Side-chain recognition between a minibinder and a kinesin light chain

The target was a kinesin light chain from leotiomyceta, possibly a single domain of the protein, and the binder was a helical minibinder of 74 residues. Nothing here was measured: every structure and every outcome was computed.

Target sequence: MVYQANGQVKEAVSLLEQMIKIEEQTLAEDHPDRLASQHELARAYKANGQVKEAVSLLEQVVKIREQTLAEDHPDRLASQHELARAYKANGQVKEAVSLLEQVVNPRADTGRGSSGLTSVTATISYNLLGSWLLLCT

Starting design: STMAKIRLMKAIRRALRADSPEEMVRLAREAIARHARENGVDYREVHRFVLVAYGAFYPDDPAYAGFLRLLERR

The two are predicted to dock like this:
Amino acid sequence: MVYQANGQVKEAVSLLEQMIKIEEQTLAEDHPDRLASQHELARAYKANGQVKEAVSLLEQVVKIREQTLAEDHPDRLASQHELARAYKANGQVKEAVSLLEQVVNPRADTGRGSSGLTSVTATISYNLLGSWLLLCT
Amino acid sequence: STMAKIRLMKAIRRALRADSPEEMVRLAREAIARHARENGVDYREVHRFVLVAYGAFYPDDPAYAGFLRLLERR
Repeated sequence: MVYQANGQVKEAVSLLEQMIKIEEQTLAEDHPDRLASQHELARAYKANGQVKEAVSLLEQVVKIREQTLAEDHPDRLASQHELARAYKANGQVKEAVSLLEQVVNPRADTGRGSSGLTSVTATISYNLLGSWLLLCT
Repeated sequence: STMAKIRLMKAIRRALRADSPEEMVRLAREAIARHARENGVDYREVHRFVLVAYGAFYPDDPAYAGFLRLLERR
């Protein structure tokens, strides 16, 4: 693939690190732009083979978004799906599956308010992009 | 410059929120052209940077694969 040539992934990592360093000085920890930059850096880390760094960074992003955004918020869902991908890439398959089950079936750990089928249908409409991608692997 | 590249990446981030790969590409090309014009750099070099950076991030993502395939045609 053309986009993997000549270490340009490393250039993207360096640029995102510089962007985040500036944002750490000027934006609050939960600022949407700061979180988006961290999310992008985690993707870059994973592409560069720095999977453990990607997991660590995405755990931080997901923690903040779970505290500040609704369960069906697109940015929260996107980060949770990306964390699941990073977990899978890091060999943490159980953590990836557990996270995806929580996202697809938001009441699965309680077991009271929804059947798996009904919950899956509603959740598919909220995270069509991310769930579809993970289900197709 | 670093700040110009940051503005470009933020504009691409906004483009990726569009409703379809076709709209994502249209907005991304506008951002690439603006960056190239404002900074006196070749459009093709900026376009290649965006393809490489975002292609490396989303190789297995069907939603962004459409975006990348369409963006690649220019």

The starting design rested its first and third helices on a helical surface of the target. In binder helix 1, T2, K5, I6, M9 and K10 covered a nonpolar patch formed by target L15, L16 and M19. Salt bridges joined binder K5, K10, R13 and R17 to target E11, E23, E40 and D75, respectively. In binder helix 3, F49 lay against target E11 and L15, V52 against target Q8, and F57 and Y58 around target R43. This design served as the first lead. All mutations below were made in the binder, and each mutant was built on, and compared with, the current lead.

1. E72G removed a helix 4 glutamate that had no steady contact with the target. The mutant ranked lower. G72 made no contact either, but the binder shifted: F49 left target E11, and the hydrogen bond to target R43 passed from Y58 to the backbone of F57. Contacts at the mutated position did not explain the result.

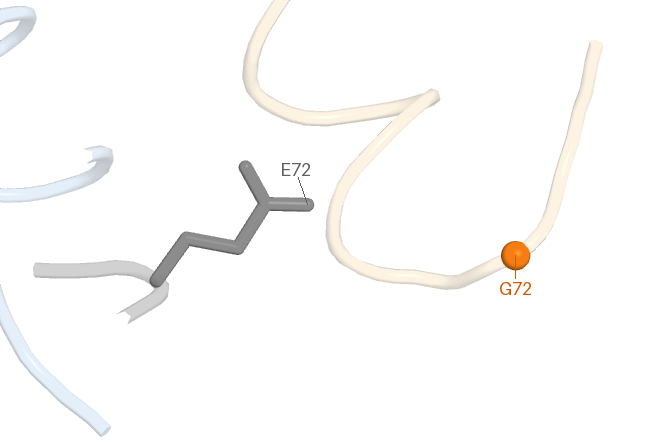
The E72G site, with the old binder laid onto the new pose and the old side chain gray and the new residue orange; target residues, blue in close-ups, are too distant to be drawn. Dashes in these pictures mark polar contacts in a single prediction; the description keeps to bonds found in a majority of the models.

2. V52F put an aromatic ring in place of the helix 3 valine that touched target Q8. The change was computed to be unfavorable. F52 reached target A5 as well as Q8, and the pose moved, suggesting that the rigid ring could be accommodated only by displacing the binder.

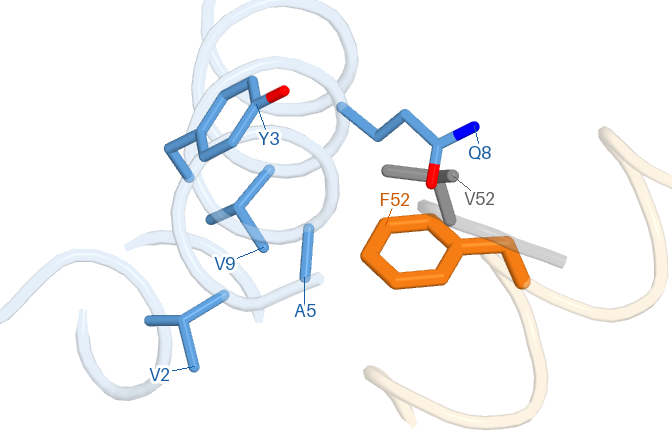
V52F with target V2, Y3, A5, Q8 and V9.

3. Y58W enlarged the helix 3 tyrosine that leaned on target R43 and hydrogen-bonded to it. This mutation was expected to hurt. W58 stayed against the arginine without the hydrogen bond, and in an altered pose binder A63 and F67 met target W132. The larger ring or the missing hydroxyl may have cost more than those new contacts returned.

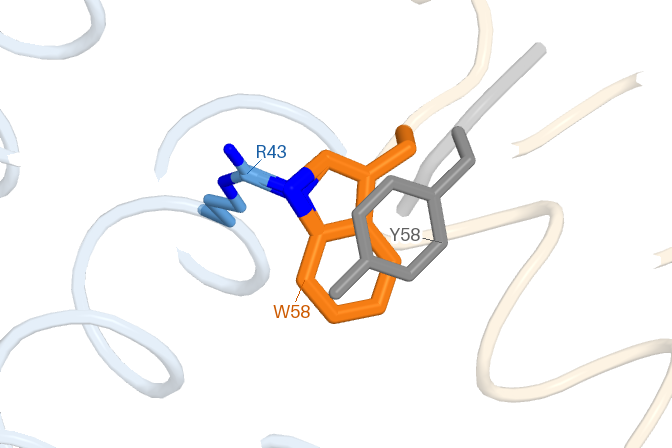
Y58W beside target R43.

4. R17K exchanged one positive side chain for another in helix 1, where the arginine formed a salt bridge with target D75. The mutant ranked higher and became the current lead. K17 had no steady partner, but the binder resettled, bringing I6 onto target Q18, while the F57 backbone replaced Y58 in hydrogen-bonding to target R43. The benefit may have come from this new seating, for which the salt bridge was evidently unnecessary.

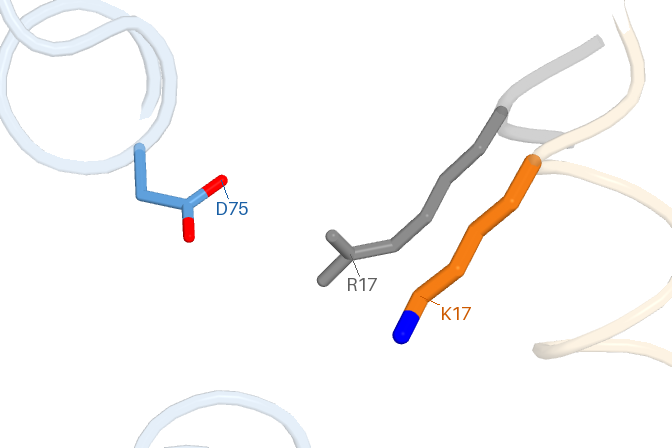
R17K with target D75.

5. K10M removed the charge from a helix 1 lysine that lay along target M19 and paired with target E23. The result ranked far lower. M10 kept the nonpolar contact but lost the salt bridge; elsewhere, binder R13 gained a hydrogen bond to the backbone of target D33, and K5 drew back from target E11. Methionine mimics the nonpolar stem of lysine, so the charged tip was probably what mattered.

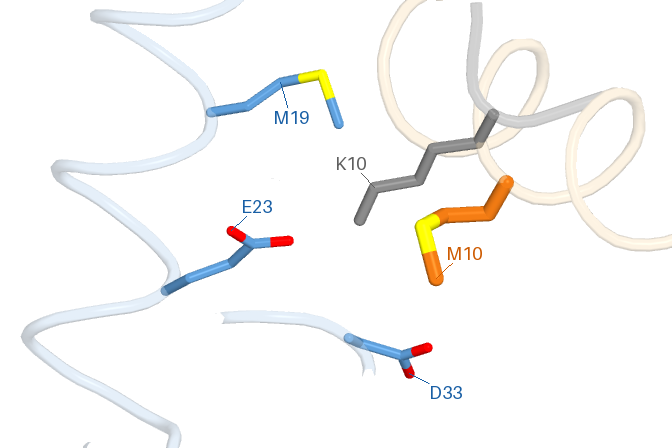
K10M among target M19, E23 and D33.

6. P62L replaced a loop proline that had no lasting target contact. It was computed to be strongly unfavorable. L62 also found no partner, yet the pose changed, with binder L70 meeting target C136 and R13 losing its close fit against target S37. Proline restricts the backbone, and it may have held the loop in a shape that suited the binding surface.

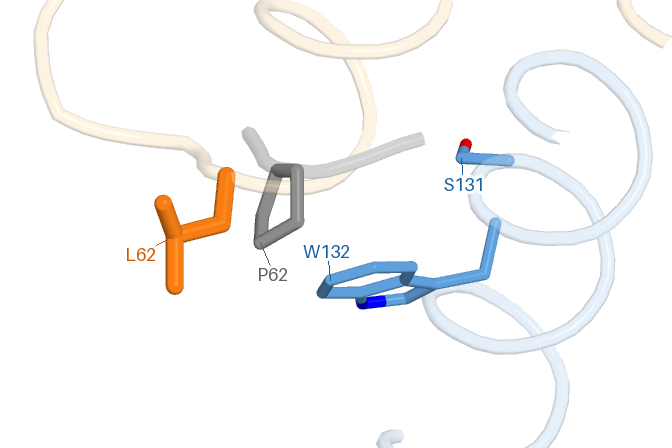
P62L with target S131 and W132.

7. F57M substituted a flexible side chain for the helix 3 ring that touched target A12, L16, R43 and A44. This mutant ranked far higher and was carried forward. M57 retained the backbone hydrogen bond to target R43 and lay against target E40, R43 and A44, while binder F49 took over the contact with target A12. The slimmer methionine probably followed this surface better than a flat ring could.

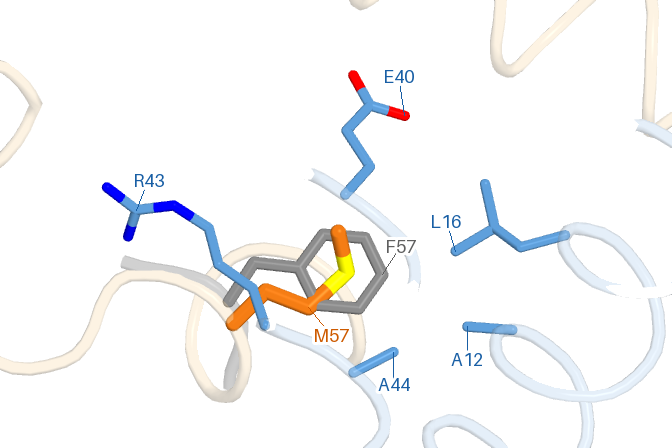
F57M surrounded by target A12, L16, E40, R43 and A44.

8. K17R restored arginine in place of the lysine, which had no steady partner. The ranking hardly moved, and the current lead kept K17. R17 did not recover its salt bridge with target D75. The earlier advantage of lysine therefore seemed to depend on the pose and the surrounding sequence.

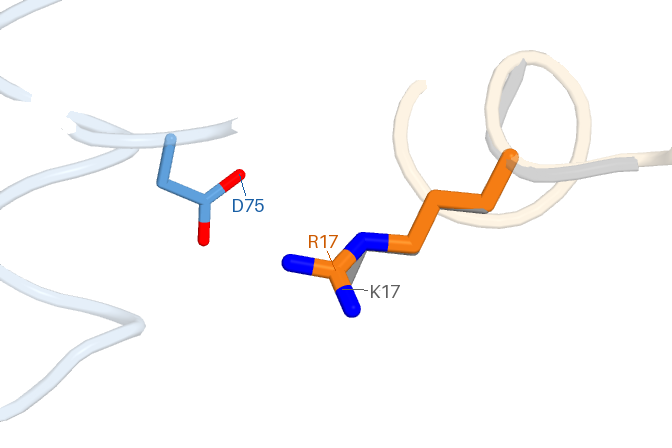
K17R with target D75.

9. E45D shortened an acidic helix 3 side chain that did not engage the target. It was computed to be neutral and was not retained. D45 also stayed clear of the target, and keeping the charge at such a site presumably disturbed little.

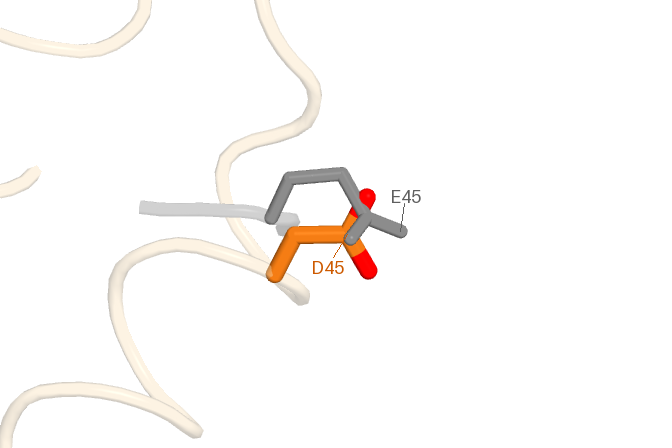
The E45D site, with no target residue near enough to be drawn.

10. E72G was made again, now in a lead whose E72 just grazed target M1 and Y3. It was expected neither to help nor to hurt, and E72 stayed. Glycine gave up those faint contacts at no apparent cost, so the penalty in mutant 1 was probably specific to that background.

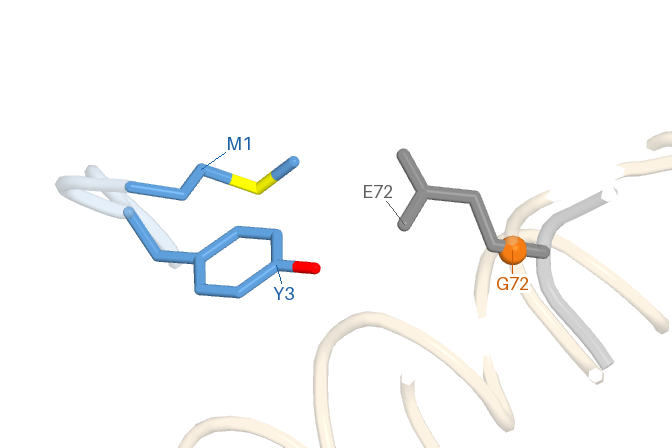
E72G near target M1 and Y3.

11. K5E reversed the charge of the helix 1 lysine that touched target L15 and formed a salt bridge with target E11. The mutant ranked about level with the current lead, which was kept. E5 remained on target L15 but sat near the like charge of target E11, and binder T2 gained contact with target Q18. The salt bridge may have been worth little, as is common when water competes for both charges.

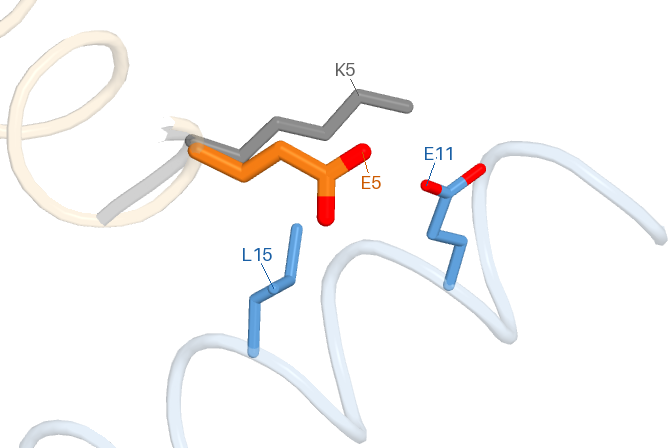
K5E beside target E11 and L15.

12. R13Y and P62W were made together. In helix 1, R13 had lain across target A36, S37 and E40, hydrogen-bonding to the serine and pairing with the glutamate, whereas loop residue P62 had no steady contact. The pair was expected to hurt severely. Y13 touched target A36 and E40 without either polar interaction, and W62 found no partner. Binder Y58 gained a hydrogen bond to target E40, but K5 and I6 loosened from target E11 and Q18. Loss of the arginine was a plausible cause, although replacing P62 alone had already been costly, and the effects could not be separated.

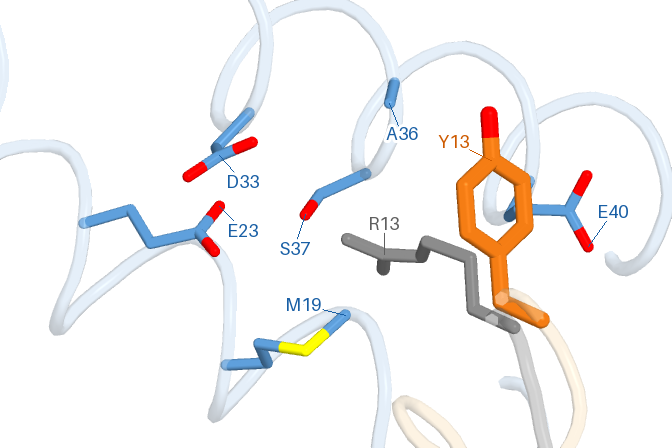
R13Y with target M19, E23, D33, A36, S37 and E40.

13. T2S trimmed a methyl group from a helix 1 residue that only brushed target L15 and Q18. The computed effect was negligible, and T2 was kept. S2 brushed the same residues, and binder I6 added a contact with target L15. The methyl group apparently contributed little at this edge.

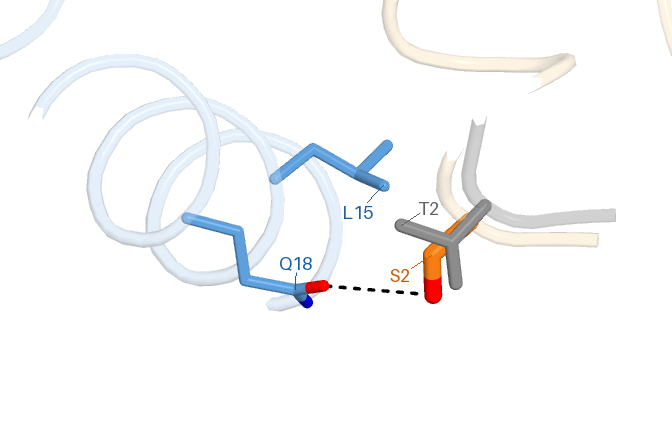
T2S near target L15 and Q18.

14. V52S placed a small polar residue where valine met target Q8. It ranked about the same and was not adopted. S52 still met the glutamine, although binder F49 lost target A12. Position 52 thus did not seem to require a nonpolar side chain.

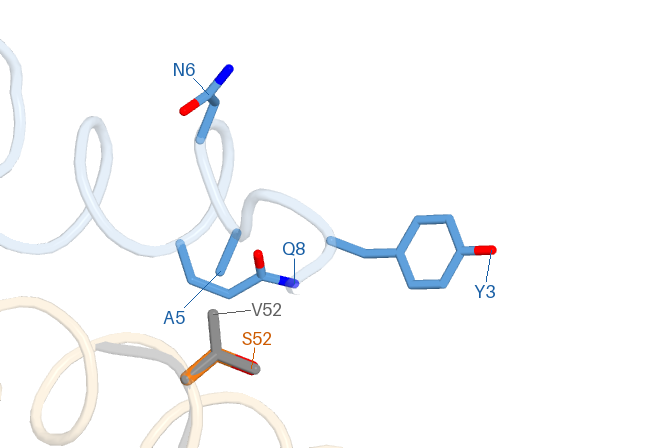
V52S with target Y3, A5, N6 and Q8.

15. G55K added a long, charged side chain at a helix 3 position with no steady target contact. No real change was predicted, and glycine remained in the lead. K55 found no lasting partner, which probably explained the indifference.

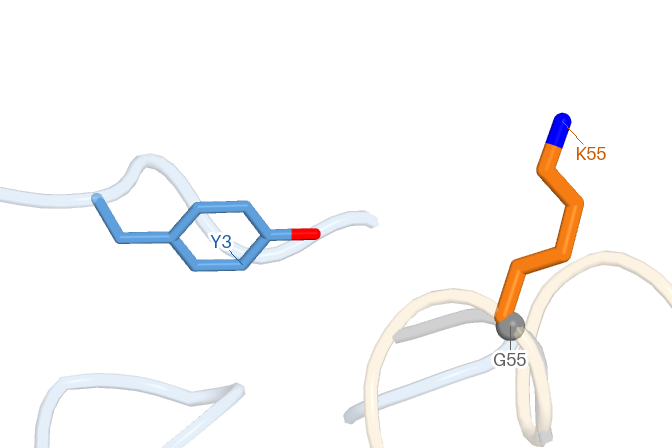
G55K with target Y3.

16. V52K and P59A changed both the valine beside target Q8 and a loop proline that did not engage the target. The combination was computed to be favorable and became the current lead. K52 stayed against target Q8, and A59 made no steady contact. Binder D60 gained a salt bridge with target K46, although both D60 and D61 came near the like charge of target E82. Binder F49 left target A12, and M57 lost its backbone hydrogen bond to target R43. Removing the proline may have let the loop reach the target lysine, but neither mutation was tested alone.

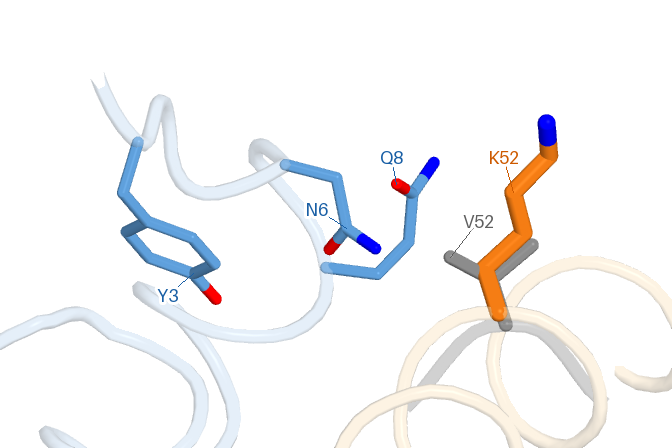
V52K with target Y3, N6 and Q8.

17. K52D and M57K altered the helix 3 residues that lay against target Q8 and against target E40, R43 and A44, respectively. This mutant ranked lower. D52 kept its contact, and K57 formed a salt bridge with target E40 while still touching target R43 and A44. However, binder R13 fitted less closely against that glutamate, and binder F49 and A53 left target Q8. The new lysine may have competed with R13 or been repelled by target R43, though the aspartate could also have been responsible.

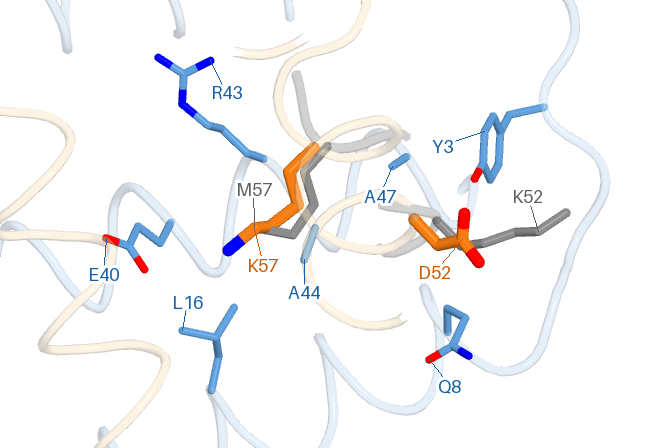
M57K and K52D with target Y3, Q8, L16, E40, R43, A44 and A47.

18. F49Q and D60M replaced a helix 3 ring that touched target Q8 and E11, and a loop aspartate that paired with target K46, rested on target R85 and lay near target E82. Together they were computed to be neutral, and neither was kept. Q49 held only target Q8, M60 merely skimmed target R85, and binder M57 lost target E40. Either the lost contacts were minor, or relief of the repulsion from target E82 offset them.

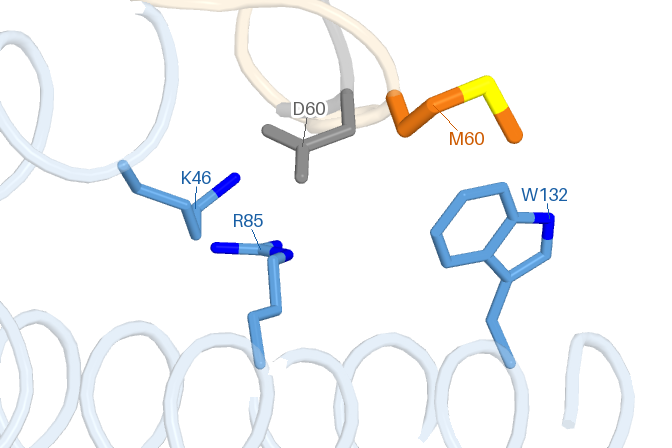
D60M with target K46, R85 and W132.

19. T2I and R74Q changed the threonine lightly touching target L15 and Q18, and the terminal arginine, which had no steady contact. The mutant ranked alongside the current lead and did not replace it. I2 settled against target Q18, while Q74 remained free. A firmer contact at the rim apparently added little.

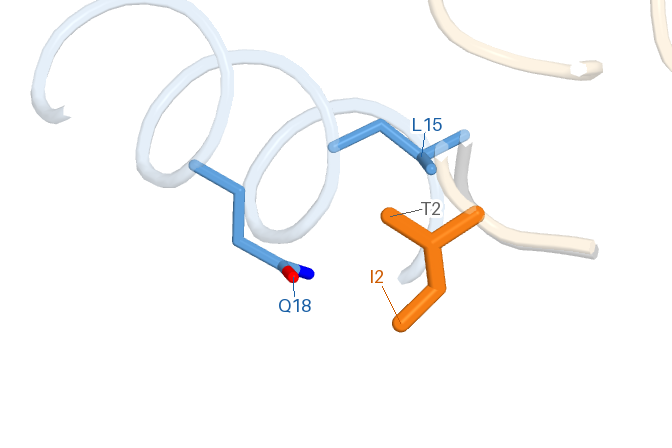
T2I beside target L15 and Q18.

The best design overall was mutant 16, which carried R17K, V52K, F57M and P59A. It ranked far higher than the starting design, and its interface was predicted with confidence.

Final design: STMAKIRLMKAIRRALKADSPEEMVRLAREAIARHARENGVDYREVHRFVLKAYGAMYADDPAYAGFLRLLERR

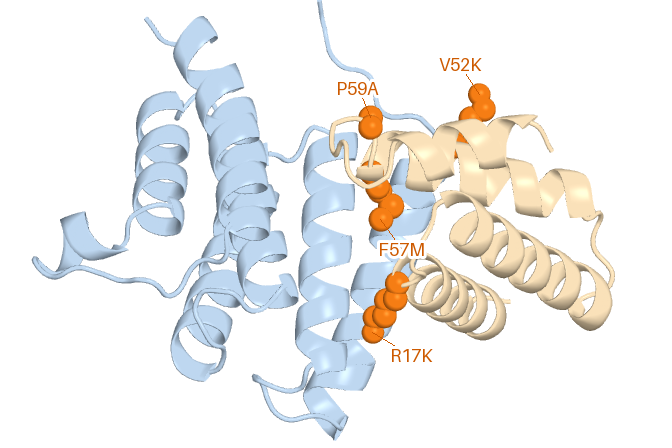
The whole final complex, with the target pale blue, the binder pale orange and the side chains that differ from the start shown as orange spheres.

Against this target, the predictions favored a binder helix 1 with a nonpolar center and positive flanks. Binder M3, I6 and M9 covered the target surface from A12 to I22, though they were never varied. Binder K10 paired with target E23 and appeared to need its charge. Binder R13 engaged target S37 and E40, with less direct evidence of its importance. In helix 3, the clearest preference was for flexible methionine over phenylalanine at position 57, against target E40, R43 and A44, with tyrosine preferred to tryptophan at position 58. Lysine at 52 and alanine at 59 were favored as a pair, in a design whose acidic loop residues D60 and D61 met target R43, K46 and R85.

The predictions disfavored neutralizing binder K10, replacing P62 with a bulky nonpolar residue and placing phenylalanine at 52, as well as combining aspartate at 52 with lysine at 57. They were largely indifferent to the mutations tried at binder positions 2, 5, 45, 55 and 74. Salt bridges had to be judged individually: the one to target E23 appeared central to predicted binding, whereas those to target E11 and D75 could be given up.